This document concerns the protein translocation chaperone SecB (preprotein translocase subunit SecB) from Lentilactobacillus, and a small helical protein designed to bind it.

Target sequence: MAKESAFKFSDPELLSLNFKKNEEFKKDKENKPEKIQIKATVEEFPGSRKKFYLSLQVIIDNDGPYIINLVMRSLFDTTDVTDSSQINNFLKVNAPALIFSYIRPFLAYLTSQSGNGTLHLPFYNFLDSDKQLNISHNTGSDPE

Starting binder, the first parent sequence: MSEEEKKKIISIIKESMAAEGVYNVTEKEAREIMKEIEAEGPVTPMQLPMKLFRKLIKKYLGYN

Backbone model:
Amino acid sequence: MAKESAFKFSDPELLSLNFKKNEEFKKDKENKPEKIQIKATVEEFPGSRKKFYLSLQVIIDNDGPYIINLVMRSLFDTTDVTDSSQINNFLKVNAPALIFSYIRPFLAYLTSQSGNGTLHLPFYNFLDSDKQLNISHNTGSDPE
Amino acid sequence: MSEEEKKKIISIIKESMAAEGVYNVTEKEAREIMKEIEAEGPVTPMQLPMKLFRKLIKKYLGYN
């Protein structure tokens, strides 16, 4: 079943990965749920008002078994979007959600190979305005 | 790649698709797509699950 067919995206690119075992993790201690910080940065592609790089940074630094900081990026092409009023919401919600959806299996497979258990990222609601990713038109991003 | 490794990949990808609201991906479908990916050229162990996921996301969620 097709969805969002007017929006094209490139194969996601891993820009950086910092990944290590949390040596302070204790299996016999009740751990809090994984706390995940997510930051998004949107940049216009040079020479186009219809193409955007979106980078999603995922930070896991809590009481769980892993300490992770990664950034994944994709190029989104909105050239065929007929209703231009939908582009900003797509970049704020759908595009971050899509990249996050790729990070989930990436981390699950990576951690499955590490010997310390498999990390499955939880569902994250990118529609929650109180917790929405702050999308910036400059080189940095601000948390909300 | 061993059958155990393929089953692990399929389990991870099915769980990831379920997180996107797609519950009807079967092992048969996943294996057929994996064969398509391998026919397109050599893949590393990390590339296979990610290429499988991309094909499924495009198929079920309509991205290009």

Every structure and every effect on binding described here comes from computation; none has been measured.

## Step 1: Ser16 to Val and Ile57 to Tyr

The mutations Ser16 to Val, in the binder's first helix, and Ile57 to Tyr, in its third, are together computed to be strongly unfavorable, so the parent sequence stays as it is. In the parent, Ser16 rests against the target's Pro105 and Ile57 against its Tyr102. With both changed, the model no longer places either residue with confidence. One possible reason is size, since both new side chains are bulkier, but the pair cannot be separated.

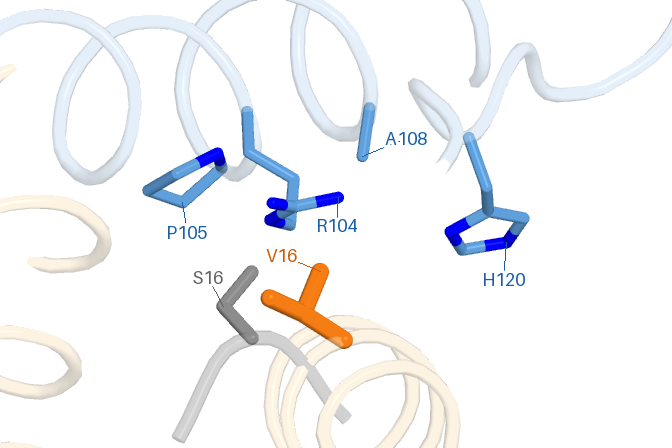
Ser16 to Val near the target's Arg104, Pro105, Ala108 and His120, with the old side chain in gray, the new one in orange and the target's residues in blue. Throughout, dashed lines are the polar contacts of just the one model drawn; the text follows the consensus of the predictions, so the two can differ.

## Step 2: Lys14 to Gln and Ile57 to Met

Lys14 to Gln, in helix 1, and Ile57 to Met, in helix 3, are together expected to enhance affinity, and both are carried into the parent sequence. Position 14 has no steady contact with the target before or after. At position 57, Ile packs against the target's Tyr102, while Met makes only light contact with Leu98, Ser101 and Tyr102. Met's unbranched, flexible chain may suit this mixed patch, though the contacts alone do not account for the gain.

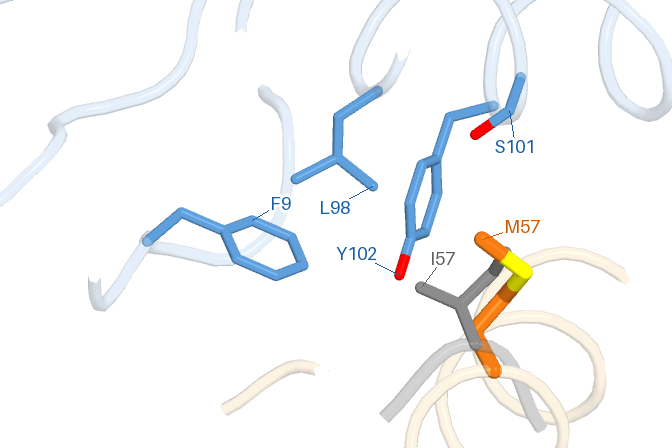
Ile57 to Met near the target's Phe9, Leu98, Ser101 and Tyr102.

## Step 3: Met46 to Trp and Arg54 to Ile

Met46 to Trp and Arg54 to Ile, both in helix 3, are together expected to reduce affinity by a wide margin, and neither is kept. Arg54 in the parent forms a salt bridge with the target's Asp11, and its side chain hydrogen-bonds to the backbone of Phe9 and Ser10. Ile54 packs on Asp11, Pro12 and Tyr102 instead. The binder's Lys58 picks up a salt bridge with Asp11, apparently without making good the loss. Trp46 gives up Phe106 and gains Gln113. An uncharged side chain facing Asp11 is a likely part of the problem, but Trp46 may share in it.

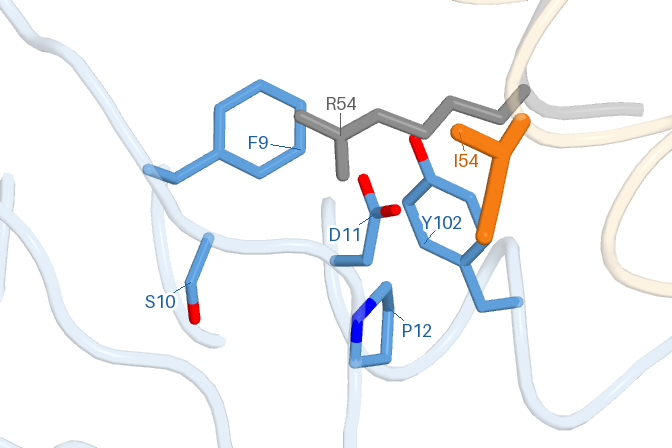
Arg54 to Ile near the target's Phe9, Ser10, Asp11, Pro12 and Tyr102.

## Step 4: Glu5 to Val, Lys6 to Tyr and Ala30 to Val

Glu5 to Val and Lys6 to Tyr, in helix 1, with Ala30 to Val, in helix 2, are as a group computed to be favorable, and all three join the parent sequence. Only position 5 gains a direct contact: Glu5 has no steady partner, whereas Val5 packs on the target's Tyr109. Positions 6 and 30 stay clear of the target. Elsewhere, the binder's Pro45 now meets Tyr109 and Pro49 meets Pro105, while Met50 trades Pro105 for Met72. A nonpolar side chain plausibly suits the Tyr109 ring better than a charged one, but the credit belongs to the group.

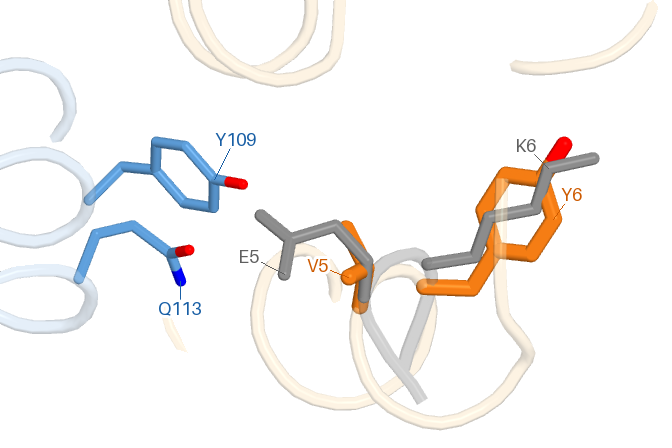
Glu5 to Val and Lys6 to Tyr near the target's Tyr109 and Gln113.

## Step 5: Ile12 to Leu, Pro49 to Met and Gly62 to Lys

Ile12 to Leu in helix 1, Pro49 to Met in helix 3 and Gly62 to Lys in the C-terminal loop are together computed to be strongly unfavorable, and the parent sequence is unchanged. Leu12 keeps the target's Ala108 and Tyr109 but loses Pro105. Met49 holds the same two partners as Pro49, Pro105 and Tyr109. Lys62 only grazes Glu4 and Ser5, and the binder's Met50 lets go of Met72. These modest shifts do not explain so large a drop.

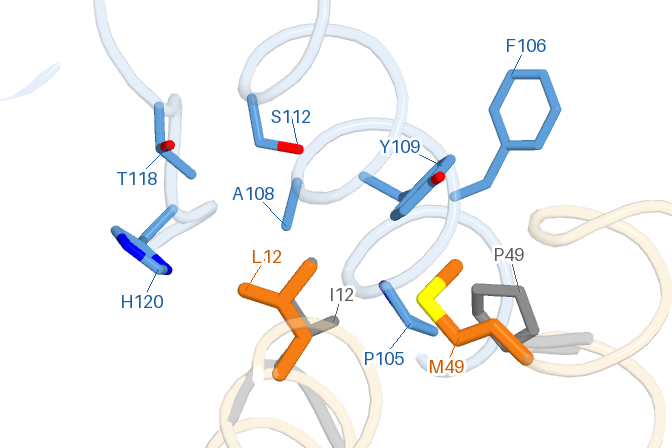
Ile12 to Leu and Pro49 to Met near the target's Pro105, Phe106, Ala108, Tyr109, Ser112, Thr118 and His120.

## Step 6: Glu20 to Phe

Glu20 to Phe, in helix 1, is expected to reduce affinity greatly, and it is not adopted. Glu20 touches the target's Ser101 only lightly in the parent, and Phe20 packs on that residue more fully, yet the binder's Met50 loses Tyr102. More contact at the site itself therefore brings no predicted benefit. A plausible reason is charge: Phe cannot form the salt bridge with the target's Arg104 that Glu20 makes in the starting design.

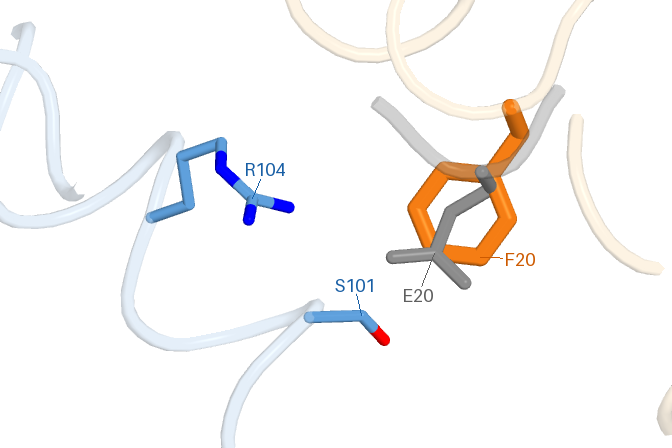
Glu20 to Phe near the target's Ser101 and Arg104.

## Step 7: Ser16 to Gly, Arg54 to Val and Gly62 to Tyr

Ser16 to Gly in helix 1, Arg54 to Val in helix 3 and Gly62 to Tyr in the loop are together computed to be strongly unfavorable, which leaves the parent sequence in place. In the parent, Ser16 lies on the target's Pro105, Arg54 engages Asp11 and the backbone of Phe9 and Ser10, and Gly62 just reaches Glu4. None of the three replacements is positioned reliably by the model. Val54, being uncharged, cannot restore the salt bridge to Asp11, which probably contributes.

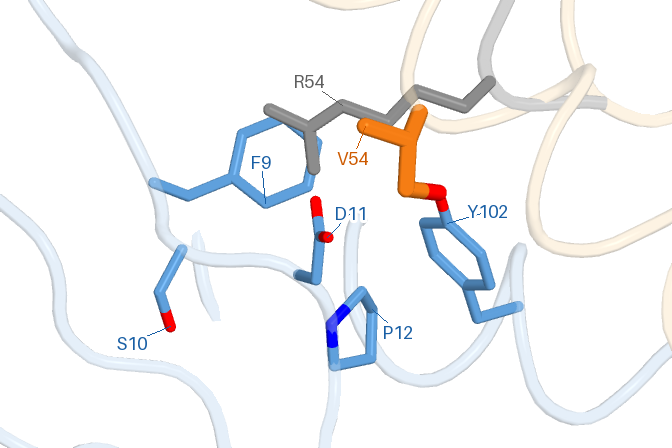
Arg54 to Val near the target's Phe9, Ser10, Asp11, Pro12 and Tyr102.

## Step 8: Pro49 to Val

Pro49 to Val, in helix 3, is computed to be favorable, and Val49 enters the parent sequence. The mutation stands alone, so the effect is its own. Both side chains pack on the target's Pro105 and Tyr109, and the binder's Lys8 additionally comes to rest on Tyr109. Val keeps the surface nonpolar and, unlike Pro, is compatible with regular helix hydrogen bonding, which may help here.

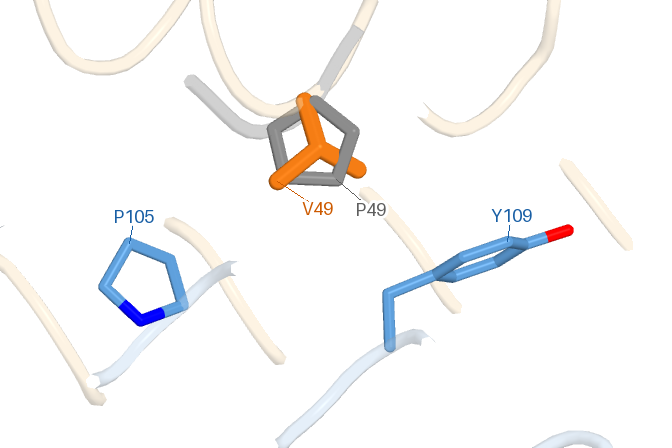
Pro49 to Val near the target's Pro105 and Tyr109.

## Step 9: Ile12 to Thr, Glu15 to Ile and Met57 to Tyr

Ile12 to Thr and Glu15 to Ile, in helix 1, and Met57 to Tyr, in helix 3, are together expected to reduce affinity sharply; the parent sequence is retained. Thr12 keeps the target's Pro105 but loses Ala108 and Tyr109. Ile15 still packs on His120, and Tyr57 sits more firmly on Leu98, Ser101 and Tyr102 than Met57 does. New hydrogen bonds appear from the binder's Glu20 to Ser101 and from its Tyr63 to Asn94. The smaller, more polar Thr12 may weaken the nonpolar contact, though the three effects remain entangled.

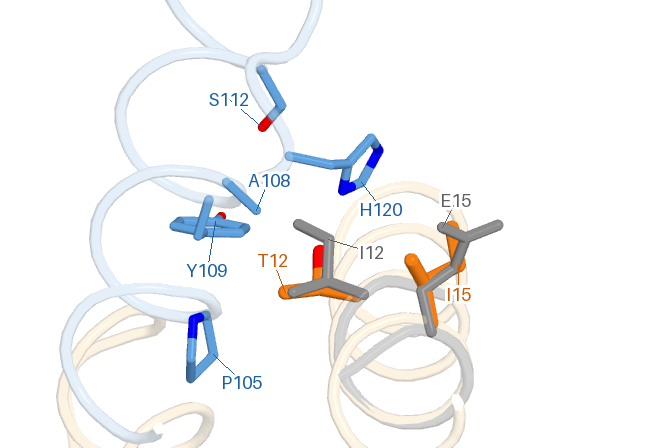
Ile12 to Thr and Glu15 to Ile near the target's Pro105, Ala108, Tyr109, Ser112 and His120.

## Step 10: Ile9 to Tyr, Ser16 to Gln and Pro45 to Gln

Ile9 to Tyr and Ser16 to Gln, in helix 1, and Pro45 to Gln, in helix 3, are together computed to be strongly unfavorable, and none is taken up. Ile9 and Pro45 both pack on the target's Tyr109 in the parent, and Ser16 lies against Pro105. The model gives no dependable placement for the three new residues. Putting polar Gln where two small contacts existed may be costly, but no single mutation can be blamed.

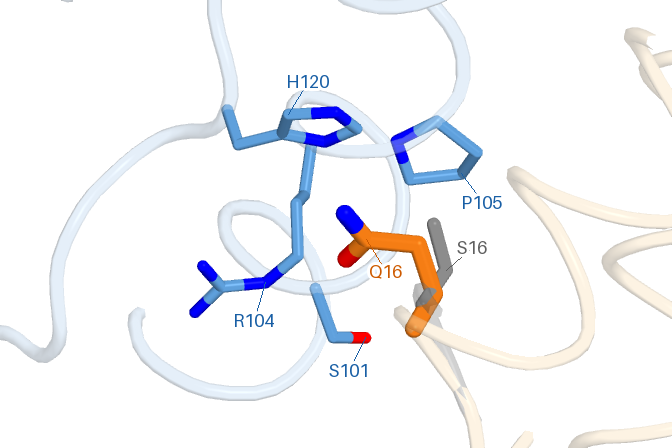
Ser16 to Gln, laid onto the earlier design's pose, near the target's Ser101, Arg104, Pro105 and His120.

## Step 11: Glu15 to Val

Glu15 to Val, in helix 1, is computed to be neutral, so the parent sequence keeps Glu15. Both side chains pack on the target's His120. Around them, the binder's Lys8 loses its contact with Tyr109, and Glu20 exchanges packing on Ser101 for a hydrogen bond to it. The site seems to tolerate either a charged or a nonpolar side chain.

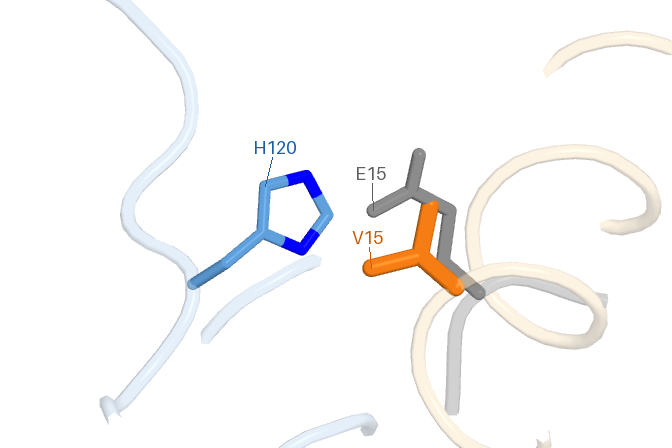
Glu15 to Val near the target's His120.

## Step 12: Val5 to Leu and Leu61 to Asn

Val5 to Leu in helix 1 and Leu61 to Asn in helix 3 are together expected to leave affinity about level, and neither is carried forward. Leu5 packs on the target's Tyr109 more firmly than Val5, which only skims it, and Asn61 makes slight contact with Glu4. Against this, the binder's Lys8 loses Tyr109 and Arg54 loses its hydrogen bond to the backbone of Ser10. These gains and losses may offset one another.

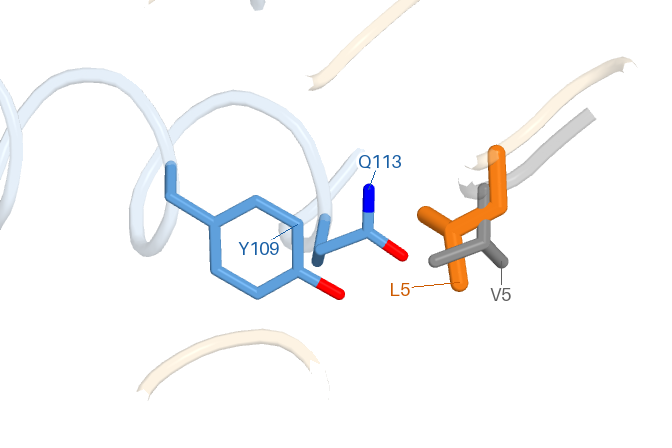
Val5 to Leu near the target's Tyr109 and Gln113.

## Step 13: Glu3 to Asp, Val5 to Thr and Lys55 to Arg

Glu3 to Asp and Val5 to Thr, in helix 1, and Lys55 to Arg, in helix 3, are together computed to be neutral, and the parent sequence stands. Positions 3 and 55 have no steady contact with the target in either version, and both mutations preserve charge. Thr5 skims Tyr109 just as Val5 does. Only the binder's Lys8 changes partners, losing Tyr109. Such small differences fit an unchanged prediction.

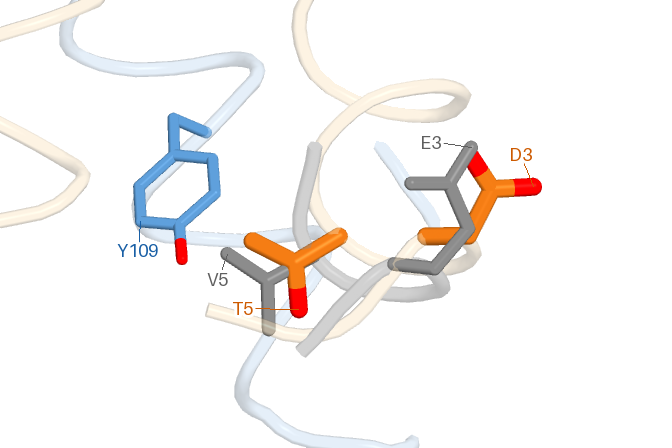
Val5 to Thr and Glu3 to Asp near the target's Tyr109.

## Step 14: Ile12 to Tyr and Phe53 to Met

Ile12 to Tyr in helix 1 and Phe53 to Met in helix 3 are together computed to be unfavorable, and both are set aside. Tyr12 keeps the target's Pro105, Ala108 and Tyr109 and adds Ser112, Thr118 and His120. Met53 retains Ser101, Tyr102 and Pro105. Yet the binder's Lys8 loses Tyr109 and Ser112, and Ala19 loses Arg104. The larger Tyr12 may crowd its neighbors, but the loss of Phe53's aromatic ring could matter as well.

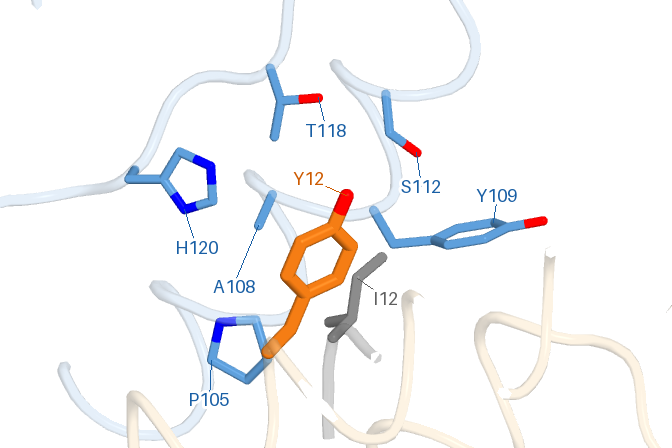
Ile12 to Tyr near the target's Pro105, Ala108, Tyr109, Ser112, Thr118 and His120.

## Step 15: Phe53 to Leu and Leu61 to Val

Phe53 to Leu and Leu61 to Val, both in helix 3, are together expected to reduce affinity by a large amount, so the parent sequence holds. Leu53 keeps the target's Tyr102 and Pro105 but drops Ser101. Position 61 has no steady contact either way, and the binder's Arg54 loses its hydrogen bond to the backbone of Ser10. Leu is smaller than Phe and lacks its ring, a likely though unisolated cause.

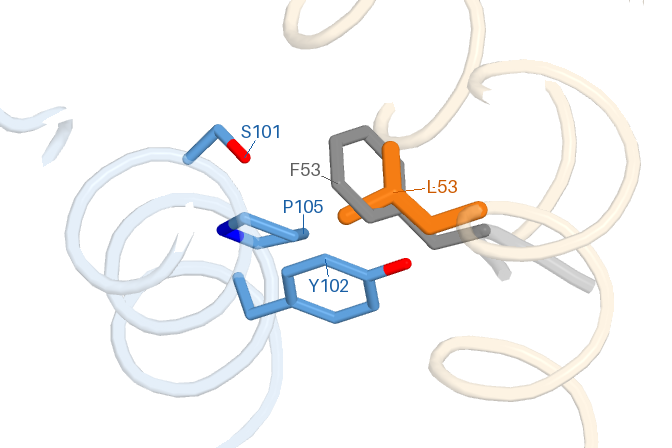
Phe53 to Leu near the target's Ser101, Tyr102 and Pro105.

## Step 16: Pro45 to Gly

Pro45 to Gly, at the helix 3 end of the interface, is computed to be neutral, and Pro45 remains. Pro45 packs on the target's Tyr109, which Gly45 scarcely reaches. The binder's Lys8 and Glu15 also lose their contacts with Tyr109 and His120, and Arg54 loses its hydrogen bond to the backbone of Ser10. Why these losses leave the prediction level is not clear from the contacts.

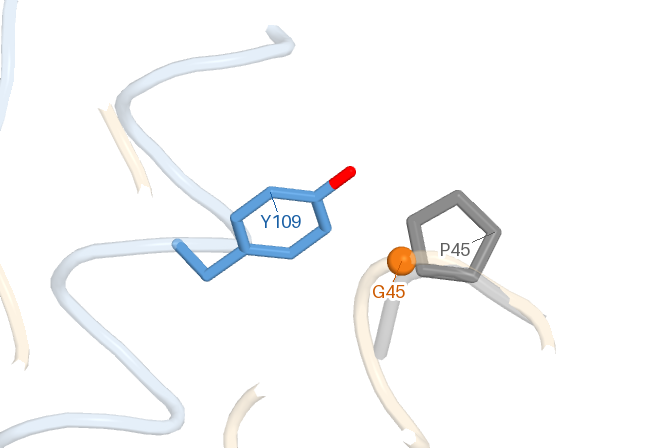
Pro45 to Gly near the target's Tyr109.

## The final design

The best design is the parent sequence reached at step 8, carrying Lys14 to Gln, Ile57 to Met, Glu5 to Val, Lys6 to Tyr, Ala30 to Val and Pro49 to Val. It is computed to be far more favorable than the starting binder.

Final binder: MSEEVYKKIISIIQESMAAEGVYNVTEKEVREIMKEIEAEGPVTPMQLVMKLFRKLMKKYLGYN

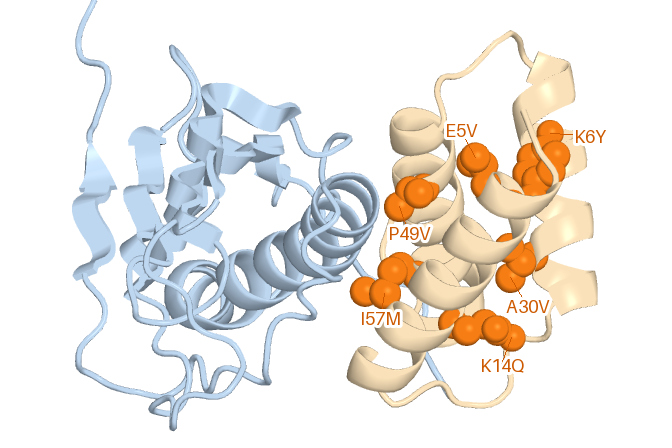
The whole final complex, with the target in pale blue, the binder in pale orange and the side chains that differ from the start as orange spheres.

## What this target wants from a binder

The predictions favor two binder helices laid against a target helix that offers Ser101, Tyr102, Pro105, Phe106 and Tyr109, with an arginine reaching the loop at Phe9 to Asp11.

At the nonpolar center, binder position 12 favors Ile: Leu, Thr and Tyr all fare worse, though always alongside other mutations. Position 49 favors Val over Pro, the clearest gain because it is tested alone. Position 53 favors Phe, since Met and Leu both appear in weaker combinations. Position 57 accepts Met, while Tyr appears only in losing groups.

Charge matters at the edges. Position 54 favors Arg, facing Asp11; both uncharged replacements sit in strongly unfavorable combinations. Position 20 favors Glu near Arg104, and Phe there is unfavorable on its own.

Position 16 is best left as Ser, since Val, Gly and Gln all accompany large losses, never in isolation. Positions 5, 15 and 45 look more forgiving: Val, Leu and Thr perform alike at 5, Glu and Val at 15, and Pro and Gly at 45, although Gln at 45 appears in a losing group.

What to avoid, then, is removing the charge at 54 or 20, and judging a mutation by contact count: Phe20 touches more of the target than Glu20 and is still predicted to bind far less well.